# Side-chain swaps in a minibinder against a HigB family toxin

The target was a HigB family toxin from a type II toxin-antitoxin system of Rhodobacterales.

Target sequence: MLMIVVSTGRIESFIANHKRGQEAAGALRAWHKEAKAATWANPGELRDQYPKARPVGKGSGVTIFNIKGNHFRLVVKINYQAGVIKIEFIGTHKEYDNIDVGTVTWKN

Starting minibinder: SREMRRRMRRLGRYVAEVLLAAFGLGMTEEDAEEMFDALVETVEDRLGVRLTRRDKRELRRIFERALRRHRAANQ

Folding the sequences together gives this model.
């Protein structure tokens, strides 16, 4: 069962509007294509494909991906049972250091 | 086709489950169109066929019905 990825507008907005967005464009679009085709049933299967991905908190579904090496962080929430992924955050490593990943809330 | 529309109606529980999961993750109603497009792709993959315009219209009716039920449940 393929994963359904939502809030993908965050990826395209980052690419179009962020000062370093074009630098990340290829890697972000590749990630999106791979996620749409994925059939991850649990965090273990996700980590088989993305060994450096970091699940955050037990049972939260929050997962952090490295994009284009260590340059960018992509944070998502995943419901494995339904096969749904929501994009929560995309930013540089430095911008990532300033968010609360446990709850994945935007800090303005 | 008639048979495809019957299959999509039987997928109604799947559509509802997906929407509940998406709203549980914090999807907004503004995300609904992107969600519908992703759902079309997933249904096409699950059934191994491409949906006609008529089939997509029926899937949209199912999707919108599930959204209305979610809104009613959260009043």
């Amino acid at each position: 069962m393929l994963m359904i990825v939502v809030s993908t507008g965050r990826i395209e907005s980052f690419i179009a509007n962020h000062k370093r967005g074009q630098e990340a464009a290829g890697a972000l679009r590749a990630w999106h294509k791979e996620a749409k085709a994925a059939t991850w049933a649990n965090p273990g299967e996700l980590r088989d494909q993305y060994p450096k991905a970091r699940p955050v908190g037990k049972g939260s579904g929050v997962t952090i991906f490295n994009i284009k090496g260590n340059h960018f962080r992509l944070v998502v929430k995943i419901n494995y049972q339904a096969g749904v992924i929501k994009i929560e955050f995309i930013g540089t490593h430095k911008e990532y250091d300033n968010i609360d990943v446990g709850t994945v809330t935007w800090k303005n | 086709s008639r048979e495809m529309r019957r299959r999509m109606r039987r997928l109604g529980r799947y559509v509802a489950e997906v929407l509940l999961a998406a709203f549980g993750l914090g999807m907004t109603e503004e995300d609904a169109e992107e969600m519908f497009d992703a759902l079309v792709e997933t249904v096409e993959d699950r059934l191994g066929v491409r949906l006609t315009r008529r089939d997509k219209r029926e899937l949209r009716r199912i999707f919108e019905r599930a959204l209305r039920r979610h809104r009613a449940a959260n009043q």

All structures and all gains or losses in binding were computed, and none was checked by experiment.

## M27Y and L39F

Binder M27, in the loop between the first two helices, grazed target K86, while L39, in helix 2, grazed target I4. With both made aromatic, the mutant came out behind the starting design in the prediction. Y27 packed against target V6 and K86, F39 remained marginal, and binder Y14 and V18 gained contacts. However, binder D31 lost its hydrogen bond to target S7, and packing on target I78 and L2 was rearranged or lost. The rings may have displaced their neighbours.

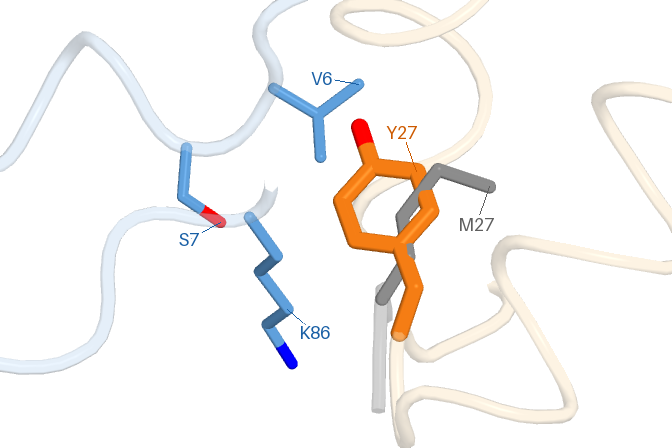
M27Y beside target V6, S7 and K86, with the old side chain gray, the new one orange and target residues blue. Throughout, dashed lines are the polar contacts of just the one model drawn; only those that persist from model to model count as bonds in the text.

## M27L

The same loop methionine, at the edge of target K86, became leucine. The modelled interface was essentially unchanged. L27 packed on target V6 and K86 and binder E41 on target K36, but the D31 hydrogen bond again disappeared, perhaps cancelling those gains.

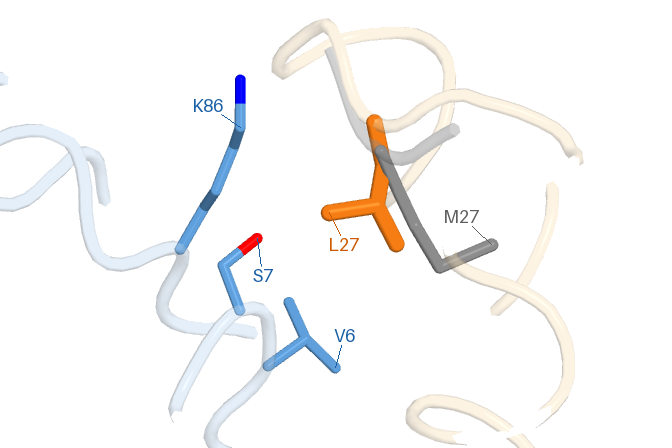
M27L with target V6, S7 and K86.

## A22K and E34T

Binder A22, in helix 1, lay just within reach of target V84, and E34, in helix 2, hydrogen-bonded to the backbone of target T8. The mutant fell far behind in the prediction, with no reliable binding pose. Lysine may have crowded the valine, or threonine may have been too short to reach T8.

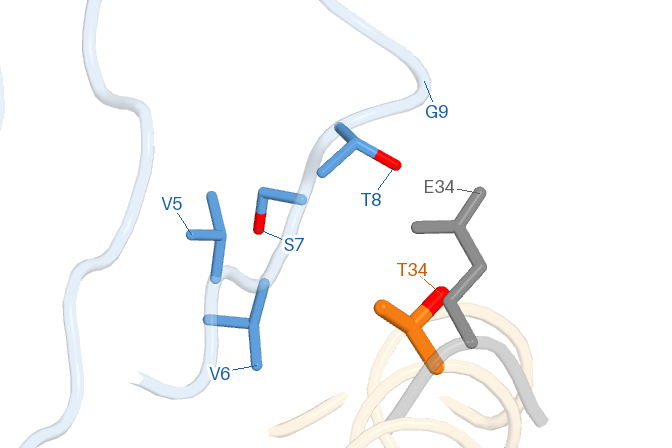
E34T overlaid on the earlier pose, near target V6, S7 and T8.

## L39K

Binder L39, which only brushed target I4, was swapped for lysine. The modelled interface deteriorated sharply, and the binder could not be placed with confidence. So slight a contact hardly explained this; the leucine may have supported the binder's own core, where a charge would be costly.

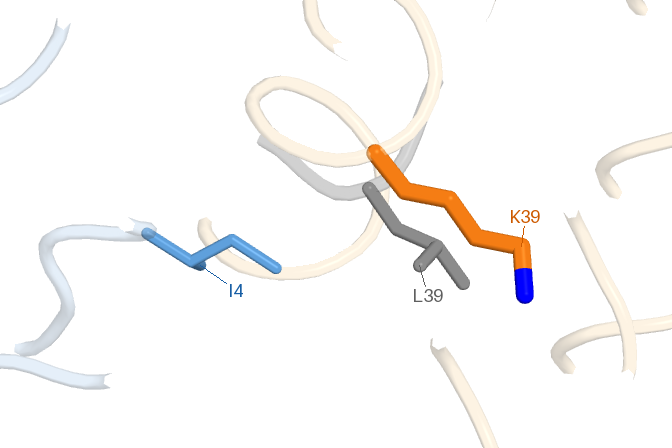
L39K and target I4.

## D37N and D45H

Both swaps removed a negative charge from binder helix 2, where D37 had no lasting target contact and D45 packed on target L2. The modelled interaction got stronger, and this mutant became the working design. N37 stayed clear of the target, and H45 still met L2. A ring plausibly suited leucine better than a carboxylate did, although neither swap was tested alone.

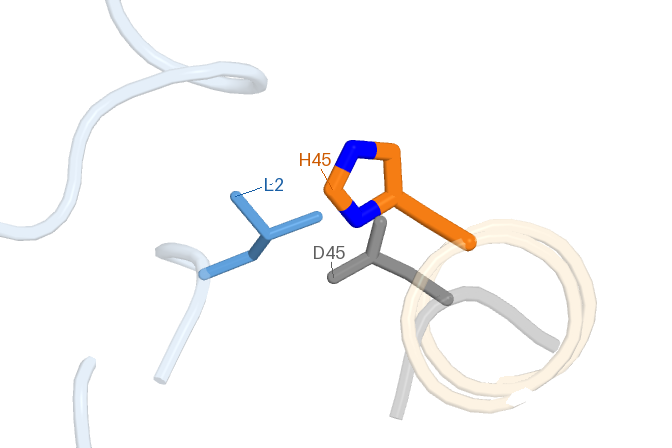
D45H next to target L2.

## L25I and T42V

Binder L25, in helix 1, rested on the target's strands at K77, I78, N79, V84 and K86, while T42, in helix 2, packed on target I4. Conservative as both swaps looked, the mutant came out far behind in the prediction. No trustworthy pose emerged to show which was responsible.

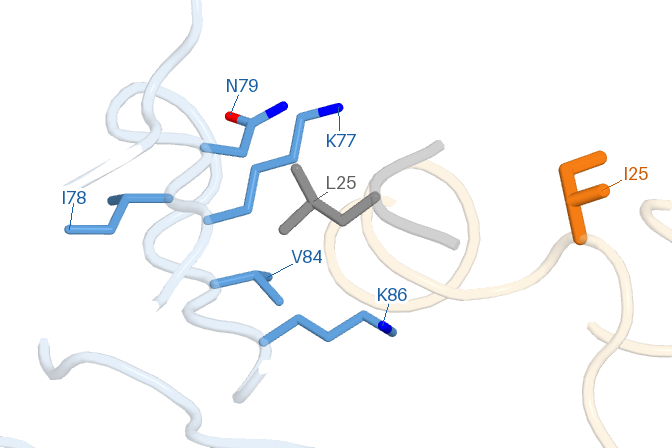
L25I superimposed on the earlier pose, among target K77, I78, N79, V84 and K86.

## L25D

Aspartate replaced the binder leucine that lay across target K77, I78, N79, V84 and K86. The modelled interaction became much weaker. D25 held no steady contact and the binder shifted, with helix 1 finding new contacts at target N79, A82 and V84 while D31 lost its bond to target S7. Despite its lysines, the site apparently called for nonpolar packing.

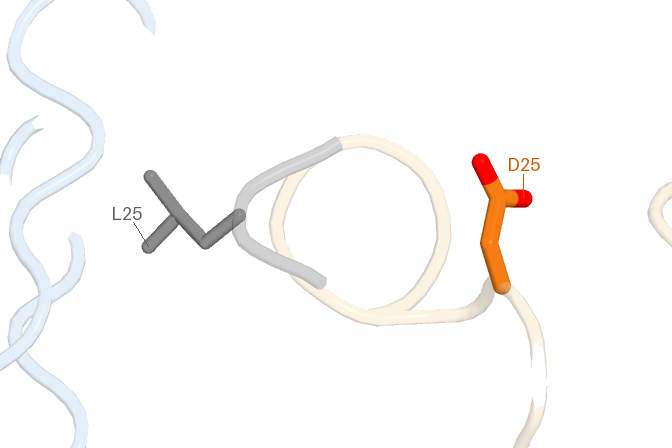
L25D, with the previous binder overlaid on the mutant's pose.

## T42V

Binder T42, lying against target I4, was changed to valine on its own. The modelled interface improved, and the swap entered the working design. V42 packed on target L2 as well as I4, and binder A38 also settled onto I4. Exchanging a hydroxyl for a methyl group probably suited this hydrophobic patch. The result also implicated L25I in the earlier paired mutant.

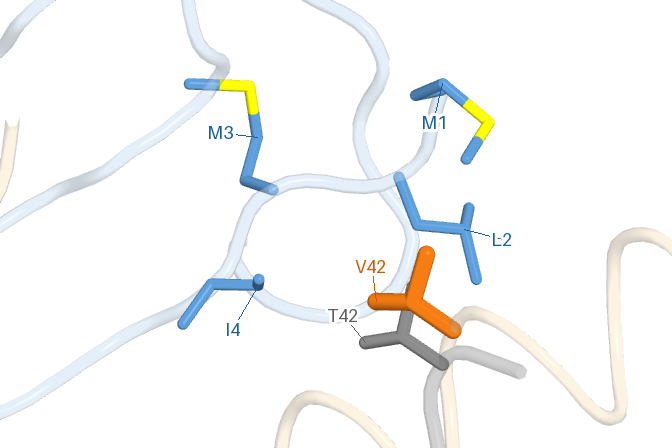
T42V with target M1, L2, M3 and I4.

## E17R

Binder E17, in helix 1, skimmed target A82 before this charge reversal. The mutant came out level with the working design in the prediction and was not kept. R17 hydrogen-bonded to the backbone of target Q81, but binder A38 left target I4. A peripheral hydrogen bond may have been worth little in competition with water.

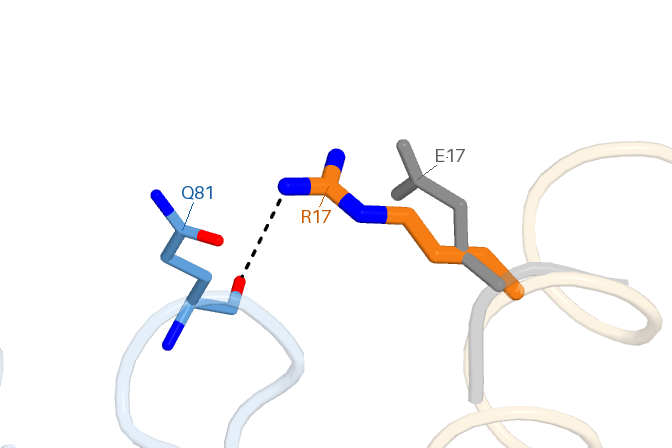
R17 of the E17R mutant and target Q81.

## G26V and M27Y

In the binder's loop, G26 lightly touched target K86, and M27 now packed on target V6. The two swaps made the modelled interaction far weaker, leaving no dependable pose. Since an earlier mutant with Y27 had retained a pose, suspicion fell on G26V: glycine allows backbone turns that valine accommodates poorly.

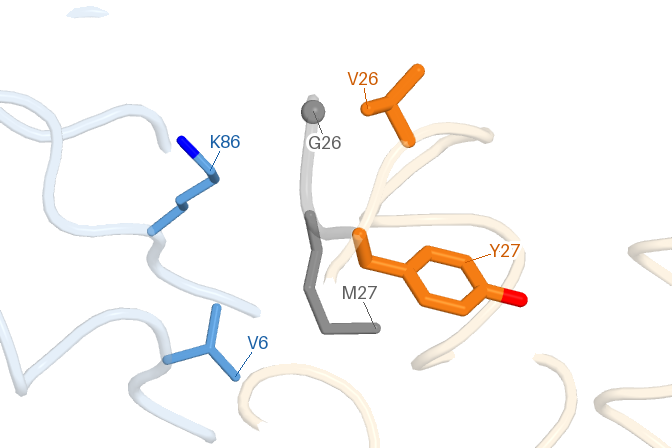
G26V and M27Y laid over the earlier pose, beside target V6 and K86.

## L20A

Binder L20, in helix 1, had no persistent target contact. Trimming it to alanine left the modelled interaction much as it was, and leucine was retained. A20 likewise stayed off the target, suggesting that bulk here was dispensable.

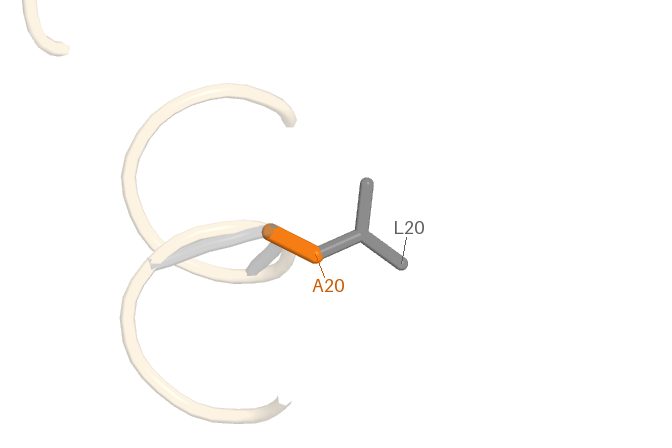
L20A, with no target residue close enough to draw.

## L19I and A22G

In binder helix 1, L19 made no steady target contact and A22 grazed target V84. This mutant came out ahead in the prediction and became the working design. I19 and G22 made no new contacts themselves, but binder V18 and A21 now packed on V84. Removing a methyl group may have let the helix sit closer, though I19 could also have contributed.

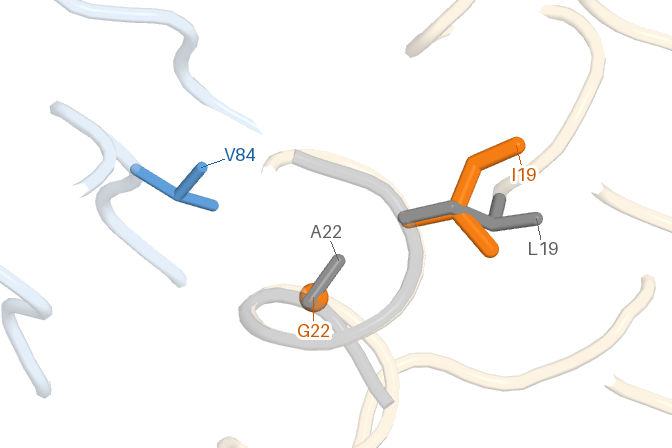
L19I and A22G in the vicinity of target V84.

## L20A and E29D

Neither binder L20 nor E29, in helix 2, touched the target consistently. The modelled interface showed no real change, so the swaps were set aside. Both new residues stayed out of contact, and added packing of binder E17 on target A82 brought no evident benefit.

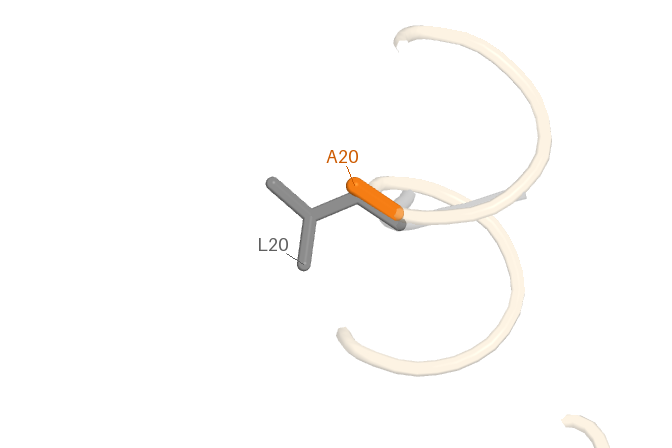
L20A, without any target residue in drawing range.

## L25K and V42F

Binder L25 still covered target K77, I78, N79, V84 and K86, and V42 now packed on target M1, L2 and I4. Swapping both put the mutant far behind in the prediction, without a credible pose. K25 would have faced target lysines and F42 may have overfilled its site, but these effects could not be separated.

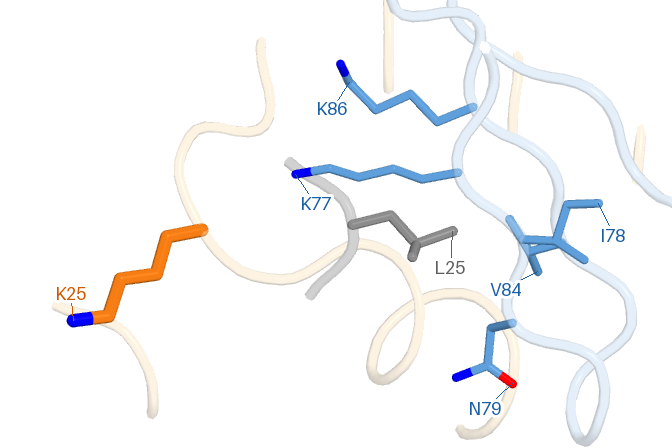
L25K placed on the earlier pose, with target K77, I78, N79, V84 and K86.

## E34Q and A38V

Binder E34 packed on target V6 and T8 and hydrogen-bonded to the S7 and T8 backbone and to T8 itself. A38, a turn along helix 2, packed on target I4. The modelled interface deteriorated severely. Q34 kept only part of the network, and V38 lost I4. Although binder M35 reached target V84, V18 and A21 left it, and the salt bridge from binder E41 to target K36 broke. Valine may have wedged the helix away, or the neutral amide may have anchored it poorly.

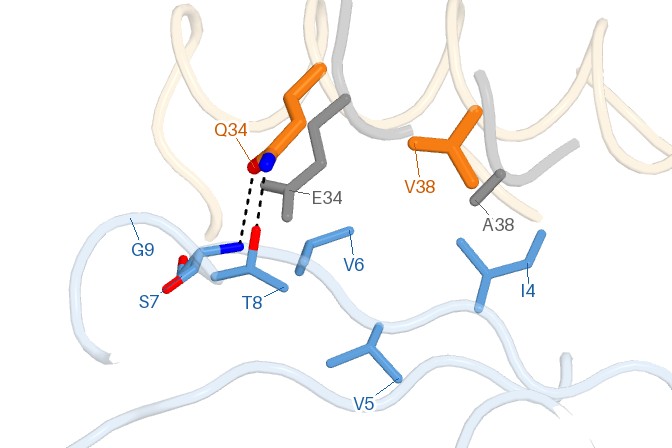
E34Q and A38V along target residues I4 to G9.

## L25F and L39F

Phenylalanine replaced both binder L25, on the target patch around N79 and V84, and L39, at the fringe of target I4. The modelled interaction got much weaker. F25 reached target W106 but lost V84, while F39 packed on I4. Binder A38 and V42 lost I4, and A21 lost V84. The rings seemed to make their contacts at the expense of smaller neighbours.

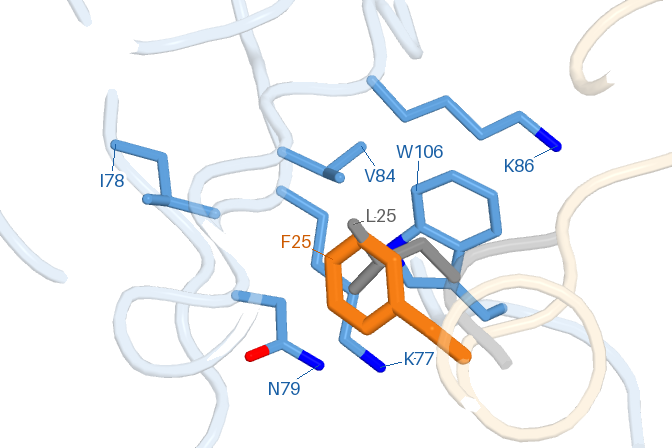
L25F among target K77, I78, N79, V84, K86 and W106.

## E30D

Binder E30, early in helix 2, had no stable target contact. Shortening it made no appreciable difference in the prediction, and the working design stood. D30 kept the charge and also stayed clear of the target.

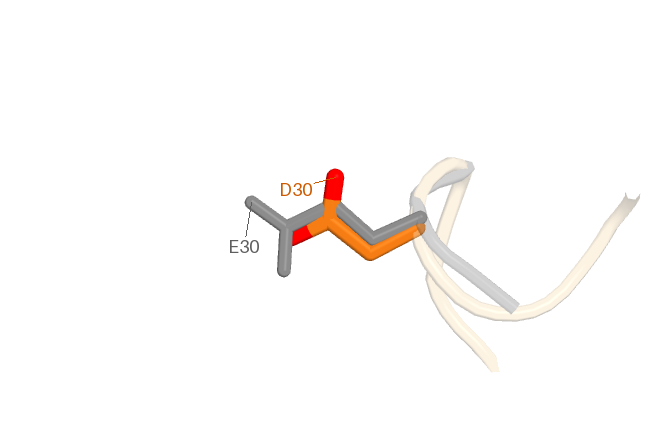
E30D, with no target residue near enough to show.

## The resulting design

The best design carried L19I, A22G, D37N, T42V and D45H. It came out far ahead of the start in the prediction, with a confidently modelled interface.

Final sequence: SREMRRRMRRLGRYVAEVILAGFGLGMTEEDAEEMFNALVEVVEHRLGVRLTRRDKRELRRIFERALRRHRAANQ

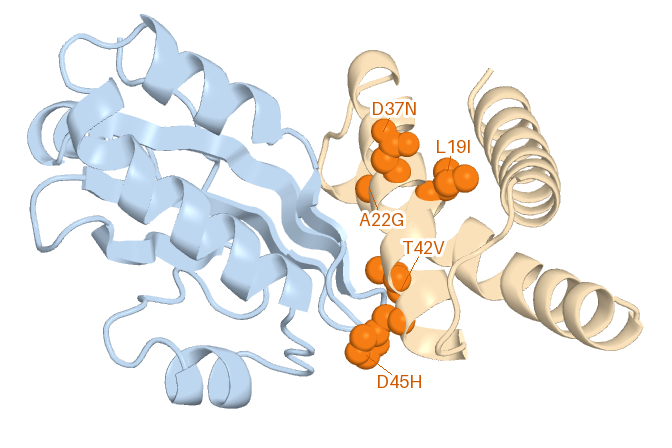
The final complex, with the target pale blue, the binder pale orange and the changed side chains as orange spheres.

## What the predictions favored

The predictions favored close packing on two target patches. On the strands around target N79 and V84, binder position 25 needed leucine, as every mutant that replaced it fell far behind. Binder V18 and A21 completed this patch, with a very small residue at 22 alongside. Target M1, L2, I4 and V6 were covered by binder Y14, V18, M27, M35, A38, V42, H45 and R46, and nonpolar valine was preferred to threonine at 42.

Polar contacts flanked this packing: binder D31 and E34 hydrogen-bonded to target S7 and T8, and E41 paired with target K36. These acids and loop G26 appeared worth preserving, whereas binder positions 17, 20, 29 and 30 tolerated the swaps tried.

The predictions argued against aspartate at binder position 25 and lysine at 39. Less certainly, because the swaps came in pairs, they also disfavored larger side chains at 22, 26, 38, 39 and 42. Added bulk could create a contact while undoing the close fit around it.